Mutating a minibinder against a hemerythrin-like protein

The target is a hemerythrin-like domain-containing protein from a Planctomycetales bacterium.

Target sequence: MPYAPSQVSFNAAFLSEIKEDNQRLQELLSETEIMFRRIPRHRYSVEQKRASVQRLLKLRDQLALHFALENAFGYLVDVIDIAPRLCNRAKAMIAEHDYLFLELCELIDDAEAALYDEGNAASVVNVARDYFRFLQKFYDHEAAENALLLDAFDSDLGVGD

Starting binder sequence: RRRKAFNLFDVFYEFFELLIELLKRLQANNDNDDEPTFEISEEELQRLDDLFEEVVELVGDGDFVVRRARRKYDRFMELVEQQ

Predicted complex (target, then binder):
């Protein structure tokens, strides 16, 4: 049995399922980005507006699964056990999950409002812009998580002090 | 509608938090072969099932995220049965 750095180690099949969940999330993020980049700036059909909302709802559900797994037993939990000096950074990553999820929910509200003709301030151009901002924040978050994990494993092995 | 989305994240988190707590107990019991330190009660298993059913109610049976959560739940139950 290979060395496991945490008492919460899972078998290879469970880790493979988490990898599949992450791949699905990446696919949804990319497909949604492509969708918003292809739409003409000045017009958006009702069908395209509805498709946008449906895509964002699927993304929300997948993001909820992704962050819930990371909060409960992803590598962030292992980091706290392995390298207690990184505890504040790990807790900050977990706190960012709430903020990113809320931002996506607010984006969905704006996308639904854009389906109406009258009285709504939100437009598809604003929704697309806000999605690109969200996406950049999500990728920055993922990069910070990866950097934290690398730091933790270097600490555990005594290499990257 | 917005209430439903917030409930989903909270329910998923509560489900996985309980799941990981119970997995830690299973792993601790395996490390102490002669001393079963922690048991998983019927009430805790029922709570886990209740939380999963709440996910199904919020998302809809047959949805992709429900199927993924179910696979993780089923793998956990397999480990319990091996106890």
């Amino acid at each position: 049995m290979p060395y496991a750095p945490s008492q919460v180690s899972f078998n290879a099949a469970f880790l493979s399922e988490i990898k599949e969940d992450n791949q699905r999330l990446q696919e949804l993020l990319s497909e949604t980005e492509i969708m918003f980049r292809r739409i003409p700036r000045h017009r958006y059909s009702v069908e395209q507006k509805r498709a946008s909302v449906q895509r964002l709802l699927k993304l929300r559900d997948q993001l909820a699964l992704h962050f819930a797994l990371e909060n409960a037993f992803g590598y962030l939990v292992d980091v706290i056990d392995i390298a207690p000096r990184l505890c504040n950074r790990a807790k900050a990553m977990i706190a960012e999950h709430d903020y990113l999820f809320l931002e996506l929910c607010e984006l969905i509200d704006d996308a639904e409002a854009a389906l109406y003709d009258e009285g709504n301030a939100a437009s598809v151009v604003n929704v697309a812009r806000d999605y690109f901002r969200f996406l950049q924040k999500f990728y920055d978050h993922e990069a910070a998580e990866n950097a934290l994990l690398l730091d933790a494993f270097d600490s555990d092995l005594g290499v990257g002090d | 509608r917005r209430r439903k989305a917030f409930n989903l994240f909270d329910v998923f988190y509560e489900f996985f938090e309980l799941l990981i707590e119970l997995l830690k107990r299973l792993q601790a019991n395996n490390d102490n072969d002669d001393e079963p330190t922690f048991e998983i009660s019927e009430e805790e298993l029922q709570r886990l099932d209740d939380l999963f059913e709440e996910v199904v109610e919020l998302v809809g049976d047959g949805d992709f995220v429900v199927r993924r959560a179910r696979r993780k739940y089923d793998r956990f139950m397999e480990l319990v049965e091996q106890q």

All structures and binding outcomes here are computed predictions, not measurements.

The first mutant is p.Phe9Tyr + p.Leu79Ile. Phe9, in the binder's first helix, lies against target Ala64, Phe67, Ala68, Asp98 and Phe101, while Leu79, in its third helix, has no stable contact. The pair is predicted to be helpful and becomes the running best. Tyr9 keeps most of the packing and adds hydrogen bonds to target Asn71 and Asp98, and Ile79 reaches target Phe10. A hydroxyl plausibly suits this partly polar pocket, though either mutation could supply the gain.

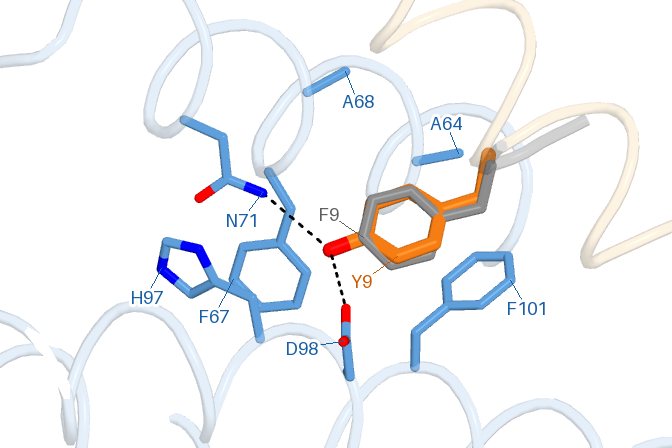
p.Phe9Tyr near target Phe67, Asn71, Asp98 and Phe101, with the old side chain gray, the new one orange and target residues blue. The close-ups each come from a single predicted structure, whose polar contacts are dashed; a bond that most other predictions lack is treated as absent in the text.

In p.Ile20Val + p.Lys72Gln, the outgoing Ile20 touches target Ala72 and Phe73, and Lys72 crosses target Phe14 and Leu69 while forming salt bridges with Glu17 and Asp21. Predicted affinity falls sharply, and the pair is dropped. No reliable binding pose emerges to inspect. Removing a positive charge beside two carboxylates is a plausible cause, but the mutations are not separated.

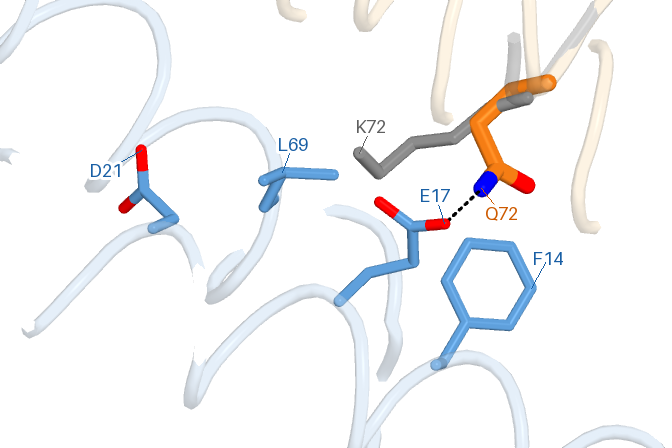
p.Lys72Gln with target Phe14, Glu17, Asp21 and Leu69.

Next, p.Gln27Glu changes a first-helix residue resting on target Gln7. It is predicted to be harmless but no improvement, so Gln27 stays. The glutamate leans on target Phe10 instead, apparently trading one contact for a comparable one.

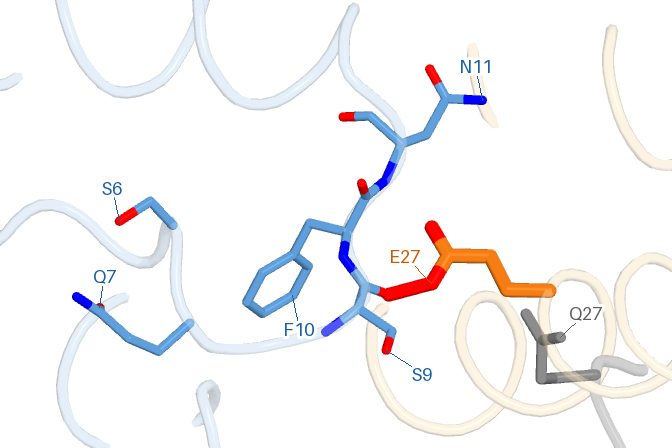
p.Gln27Glu beside target residues including Gln7, Ser9 and Phe10.

With p.Tyr13Leu, the binder gives up a first-helix ring that sits on target Asn71 and Ala72. This mutant is a much better predicted binder and takes over as the running best. Leu13 settles against target Ala68 and Asn71, probably because a compact, nonpolar side chain fits this stretch of helix more snugly. Binder Tyr9 loses its hydrogen bond to Asn71, so that bond seems dispensable.

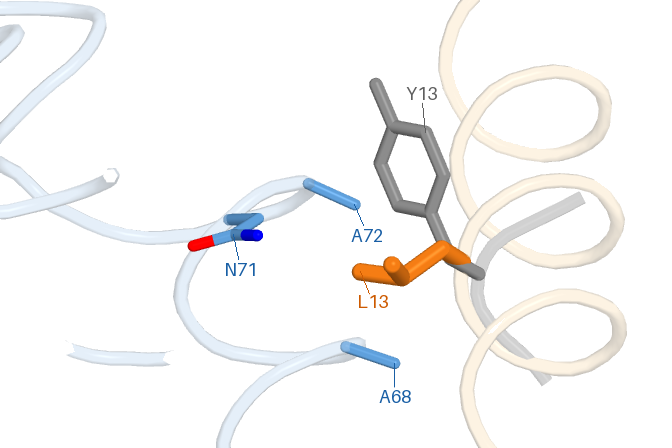
p.Tyr13Leu with target Ala68, Asn71 and Ala72.

The mutant p.Phe6Leu + p.Asn30Arg + p.Phe64Tyr alters widely separated sites. Binder Phe6 covers target Phe101, Leu102 and Cys105, Asn30 only grazes target Phe10, and Phe64 lies on target Arg24. It ranks higher, and all three mutations are carried forward. Leu6 retains only Phe101, and Tyr64 stays on Arg24. Arg30 reaches over Phe10 and hydrogen-bonds to target Ser9, while binder Gln27 gains bonds to Ser9 and the Phe10 backbone. A firmer hold on the target's N-terminal segment may explain the result, though no single mutation can be credited.

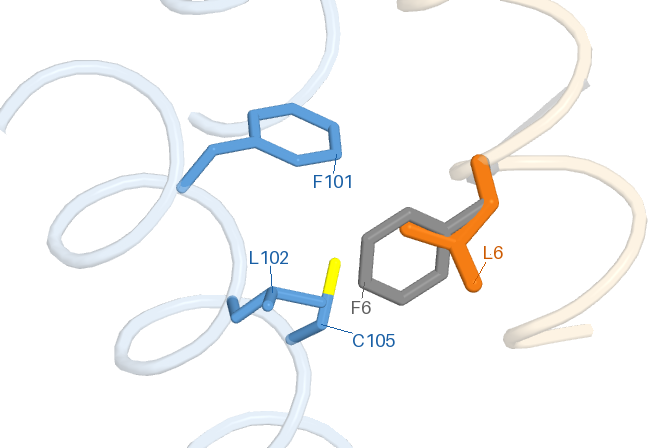
p.Phe6Leu with target Phe101, Leu102 and Cys105.

Then p.Ile20Ala trims the binder side chain facing target Ala72 and Phe73. Predicted affinity holds steady, and the running best keeps isoleucine. Alanine still touches both residues, and binder Leu23 now meets Phe73, so bulk here appears optional. That shifts suspicion for the earlier drop toward p.Lys72Gln, although valine remains untested alone.

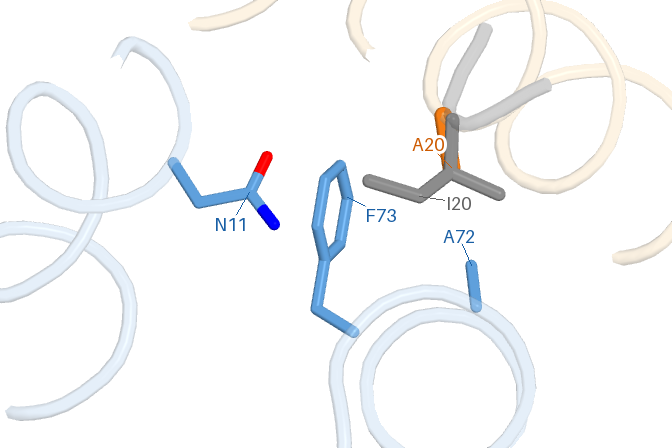
p.Ile20Ala with target Asn11, Ala72 and Phe73.

In p.Leu19Val + p.Gln27Glu + p.Arg75Ile, the original Leu19 just brushes target Phe73. Gln27 hydrogen-bonds to target Ser9 and the backbone of Ser6 and Phe10, and Arg75 lies over target Ala13 and Phe14, bonding to the Ala13 backbone. The combination is predicted to be tolerated, with no gain, and is set aside. Val19 remains marginal, Glu27 preserves the Ser9 and Phe10 bonds, and Ile75 rests on target Phe14 and Glu17. Enough packing probably survives to cover the lost bonds.

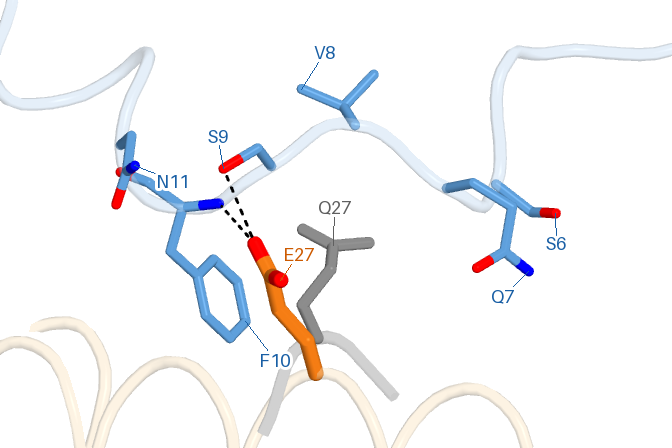
p.Gln27Glu with target Ser6, Gln7, Ser9 and Phe10.

Another mutant, p.Gln27Leu + p.Asp31Asn + p.Lys72Arg, replaces that hydrogen-bonding glutamine, an aspartate skimming target Ser6, and the lysine paired with target Glu17 and Asp21. It ranks far lower and is discarded. Arg72 keeps both salt bridges, but Leu27 touches only target Gln7, Asn31 has no lasting contact, and binder Leu26 and Arg30 come off target Phe10. Leucine's side chain cannot hydrogen-bond, so release of the N-terminal segment is a reasonable, unproven explanation.

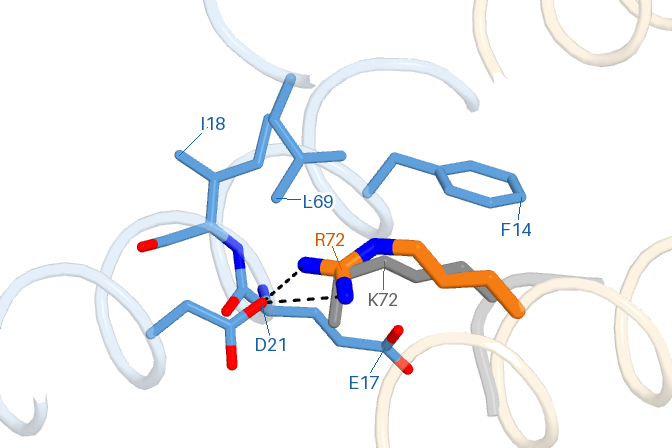
p.Lys72Arg with target Phe14, Glu17, Asp21 and Leu69.

The mutant p.Phe12Met + p.Ile20Ala + p.Lys72Tyr changes the binder's ring on target Ala64 and Leu65, along with the isoleucine on Ala72 and Phe73 and the salt-bridging lysine. It ranks about level and is not adopted. Met12 and Ala20 keep their predecessors' partners. Tyr72 lies across target Phe14, Glu17, Ile18 and Leu69, hydrogen-bonding to Asp21 and the backbone of Glu17 and Ile18, which may make up for the missing charge.

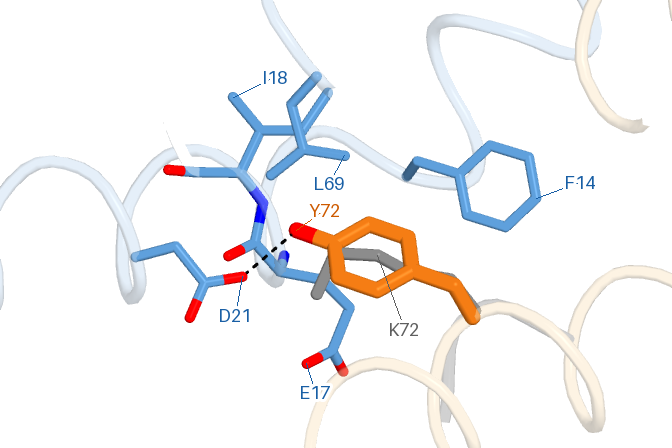
p.Lys72Tyr with target Phe14, Glu17, Ile18, Asp21 and Leu69.

With p.Leu13Asp, a carboxylate replaces the binder leucine that now rests on target Ala68. The mutation is predicted to be harmful, and Leu13 stays. Asp13 hydrogen-bonds to target Asn71, as binder Tyr9 does again, but the Ala68 packing disappears, along with binder Leu26's contact with target Phe10. The new bonds probably cannot repay the cost of putting a charge on a nonpolar patch.

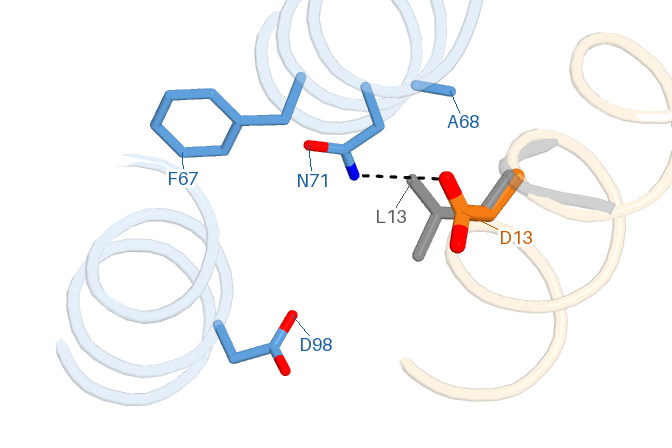
p.Leu13Asp with target Phe67, Ala68, Asn71 and Asp98.

All of p.Phe16Met + p.Lys24Asn + p.Leu26Asn falls in the binder's first helix. Phe16 sits on target Leu65 and Leu69, Lys24 forms a salt bridge with target Asp78, and Leu26 touches target Phe10. The mutant is a much poorer predicted binder and is left behind. Without a dependable pose the cause stays open, since an aromatic ring, a charge pair and a hydrophobic contact are removed together.

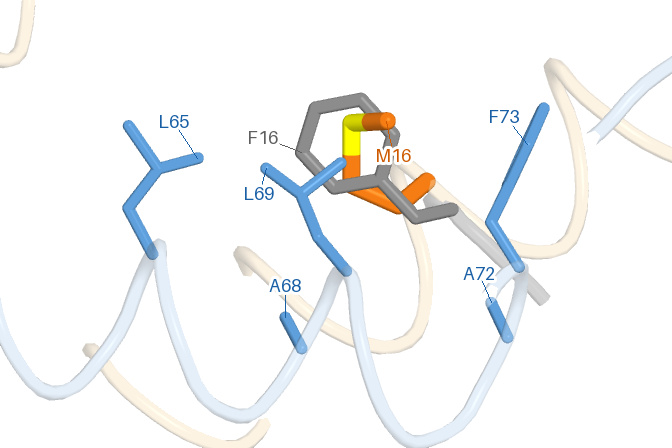
p.Phe16Met with target Leu65, Ala68, Leu69, Ala72 and Phe73.

In p.Arg1His + p.Ala5Leu + p.Lys72Ser, the binder's terminal Arg1 starts out touching target Leu57 and pairing with Glu112, Ala5 fits against target Arg60 and Phe101, and Lys72 holds Glu17 and Asp21. The set is predicted to be severely damaging and is not kept. His1 finds no stable partner, Leu5 shifts to target Cys105, and Ser72 scarcely reaches target Phe14 and Glu17. Losing salt bridges at separate sites probably contributes, and binder Leu26 again leaves target Phe10.

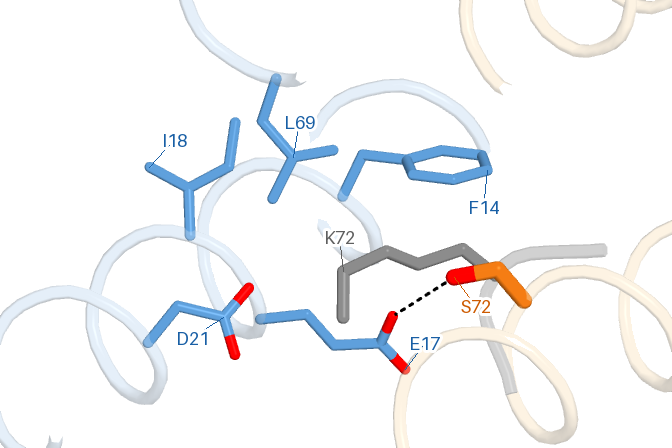
p.Lys72Ser with target Phe14, Glu17, Asp21 and Leu69.

The mutant p.Leu6Phe + p.Phe12Leu + p.Leu23Lys swaps binder Leu6 on target Phe101, Phe12 on Ala64 and Leu65, and Leu23 on Phe10 and Phe14. Predicted affinity falls steeply, leaving the running best unchanged. Phe6 regains target Leu102 and Leu12 keeps the same partners, but Lys23 makes no steady contact, and neighbouring Leu26 loses Phe10. A charge introduced against these aromatic rings is the likeliest cause, though it is not isolated.

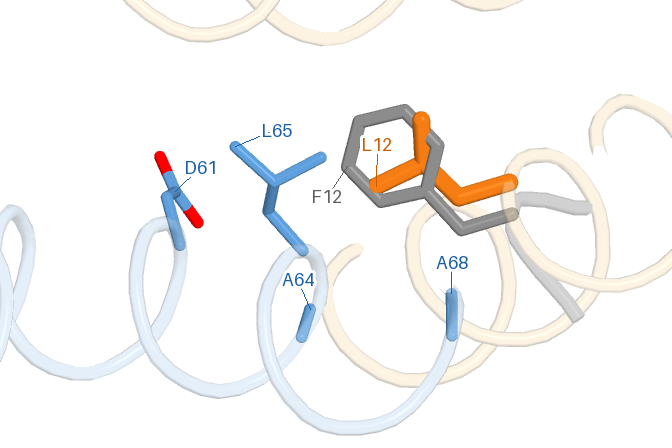
p.Phe12Leu with target Asp61, Ala64, Leu65 and Ala68.

On its own, p.Lys72Tyr removes the binder's lysine from target Phe14, Leu69, Glu17 and Asp21. It is predicted to be harmless, without benefit, and lysine is retained. Tyrosine again adds packing on Ile18 and hydrogen bonds to Asp21 and the nearby backbone, while binder Arg68 picks up a salt bridge to Glu17. Positive charge at position 72 thus seems replaceable when other contacts compensate.

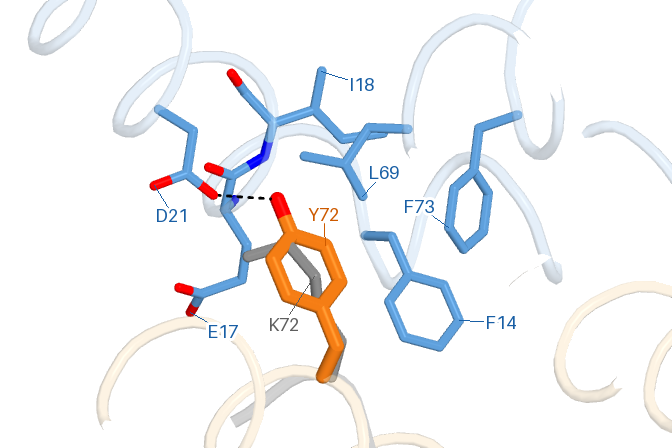
p.Lys72Tyr with target Phe14, Glu17, Ile18, Asp21, Leu69 and Phe73.

In p.Val66Ser + p.Lys72Tyr, the same lysine substitution joins a change at binder Val66, which has no persistent target contact. The ranking is essentially unchanged, and neither is kept. Tyr72 repeats its interactions and Ser66 stays clear of the target, consistent with a position outside the interface.

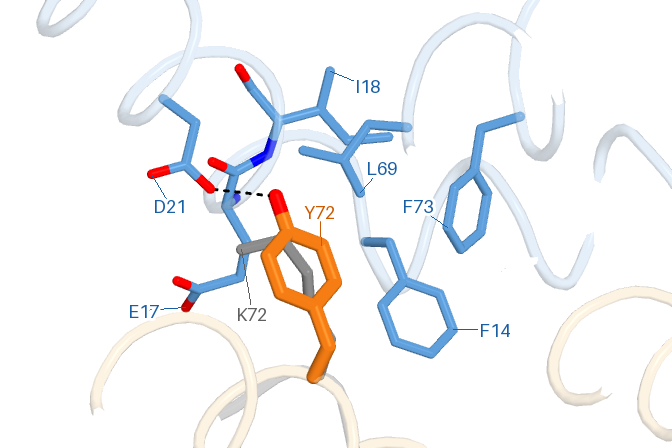
p.Lys72Tyr with target Phe14, Glu17, Ile18, Asp21 and Leu69.

The mutation p.Glu17Ser shortens a first-helix binder residue that only brushes target Ala72. Predicted affinity stays about the same, so the glutamate remains. Serine is equally peripheral, suggesting there is little here to gain or lose.

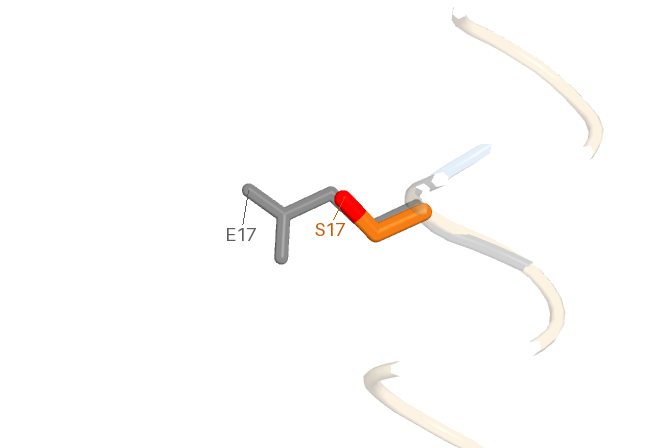
p.Glu17Ser, with no target residue close enough to be drawn.

The overall best design carries p.Phe6Leu + p.Phe9Tyr + p.Tyr13Leu + p.Asn30Arg + p.Phe64Tyr + p.Leu79Ile. It ranks far above the starting binder, and its interface is predicted with confidence.

Final binder sequence: RRRKALNLYDVFLEFFELLIELLKRLQANRDNDDEPTFEISEEELQRLDDLFEEVVELVGDGDYVVRRARRKYDRFMEIVEQQ

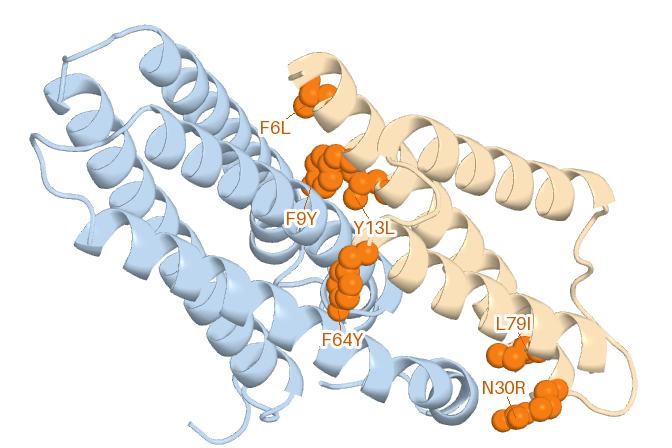
The whole final complex, with the target pale blue, the binder pale orange and side chains that differ from the start as orange spheres.

The predictions favor a largely nonpolar face on the binder's first helix. Tyr9, Phe12, Leu13 and Phe16 cover the target helix from Ala64 to Leu69, with the Tyr9 hydroxyl reaching target Asp98. The clearest evidence is at position 13, where leucine outranks both tyrosine and aspartate, while position 20 can be as small as alanine. Further along, binder Leu23 and Leu26, joined by Ile79, cover target Phe10, and every poorer mutant with an interpretable pose loses the Leu26 contact. Position 27 accepts glutamine or glutamate, both able to hydrogen-bond to the neighbouring target segment.

The target's acidic patches are met by binder Arg1 and Arg2 at Glu112 and Asp109, Lys24 at Asp78, and Arg68, Arg71 and Lys72 around Glu17, Glu20 and Asp21. Position 72 appears to need a long side chain that both packs and makes polar contacts, with lysine and tyrosine ranking alike. The predictions argue against aspartate at 13. On the weaker evidence of combined mutations, they also discourage charged or polar residues at 23 and 26, leucine at 27, and glutamine, serine or even arginine at 72.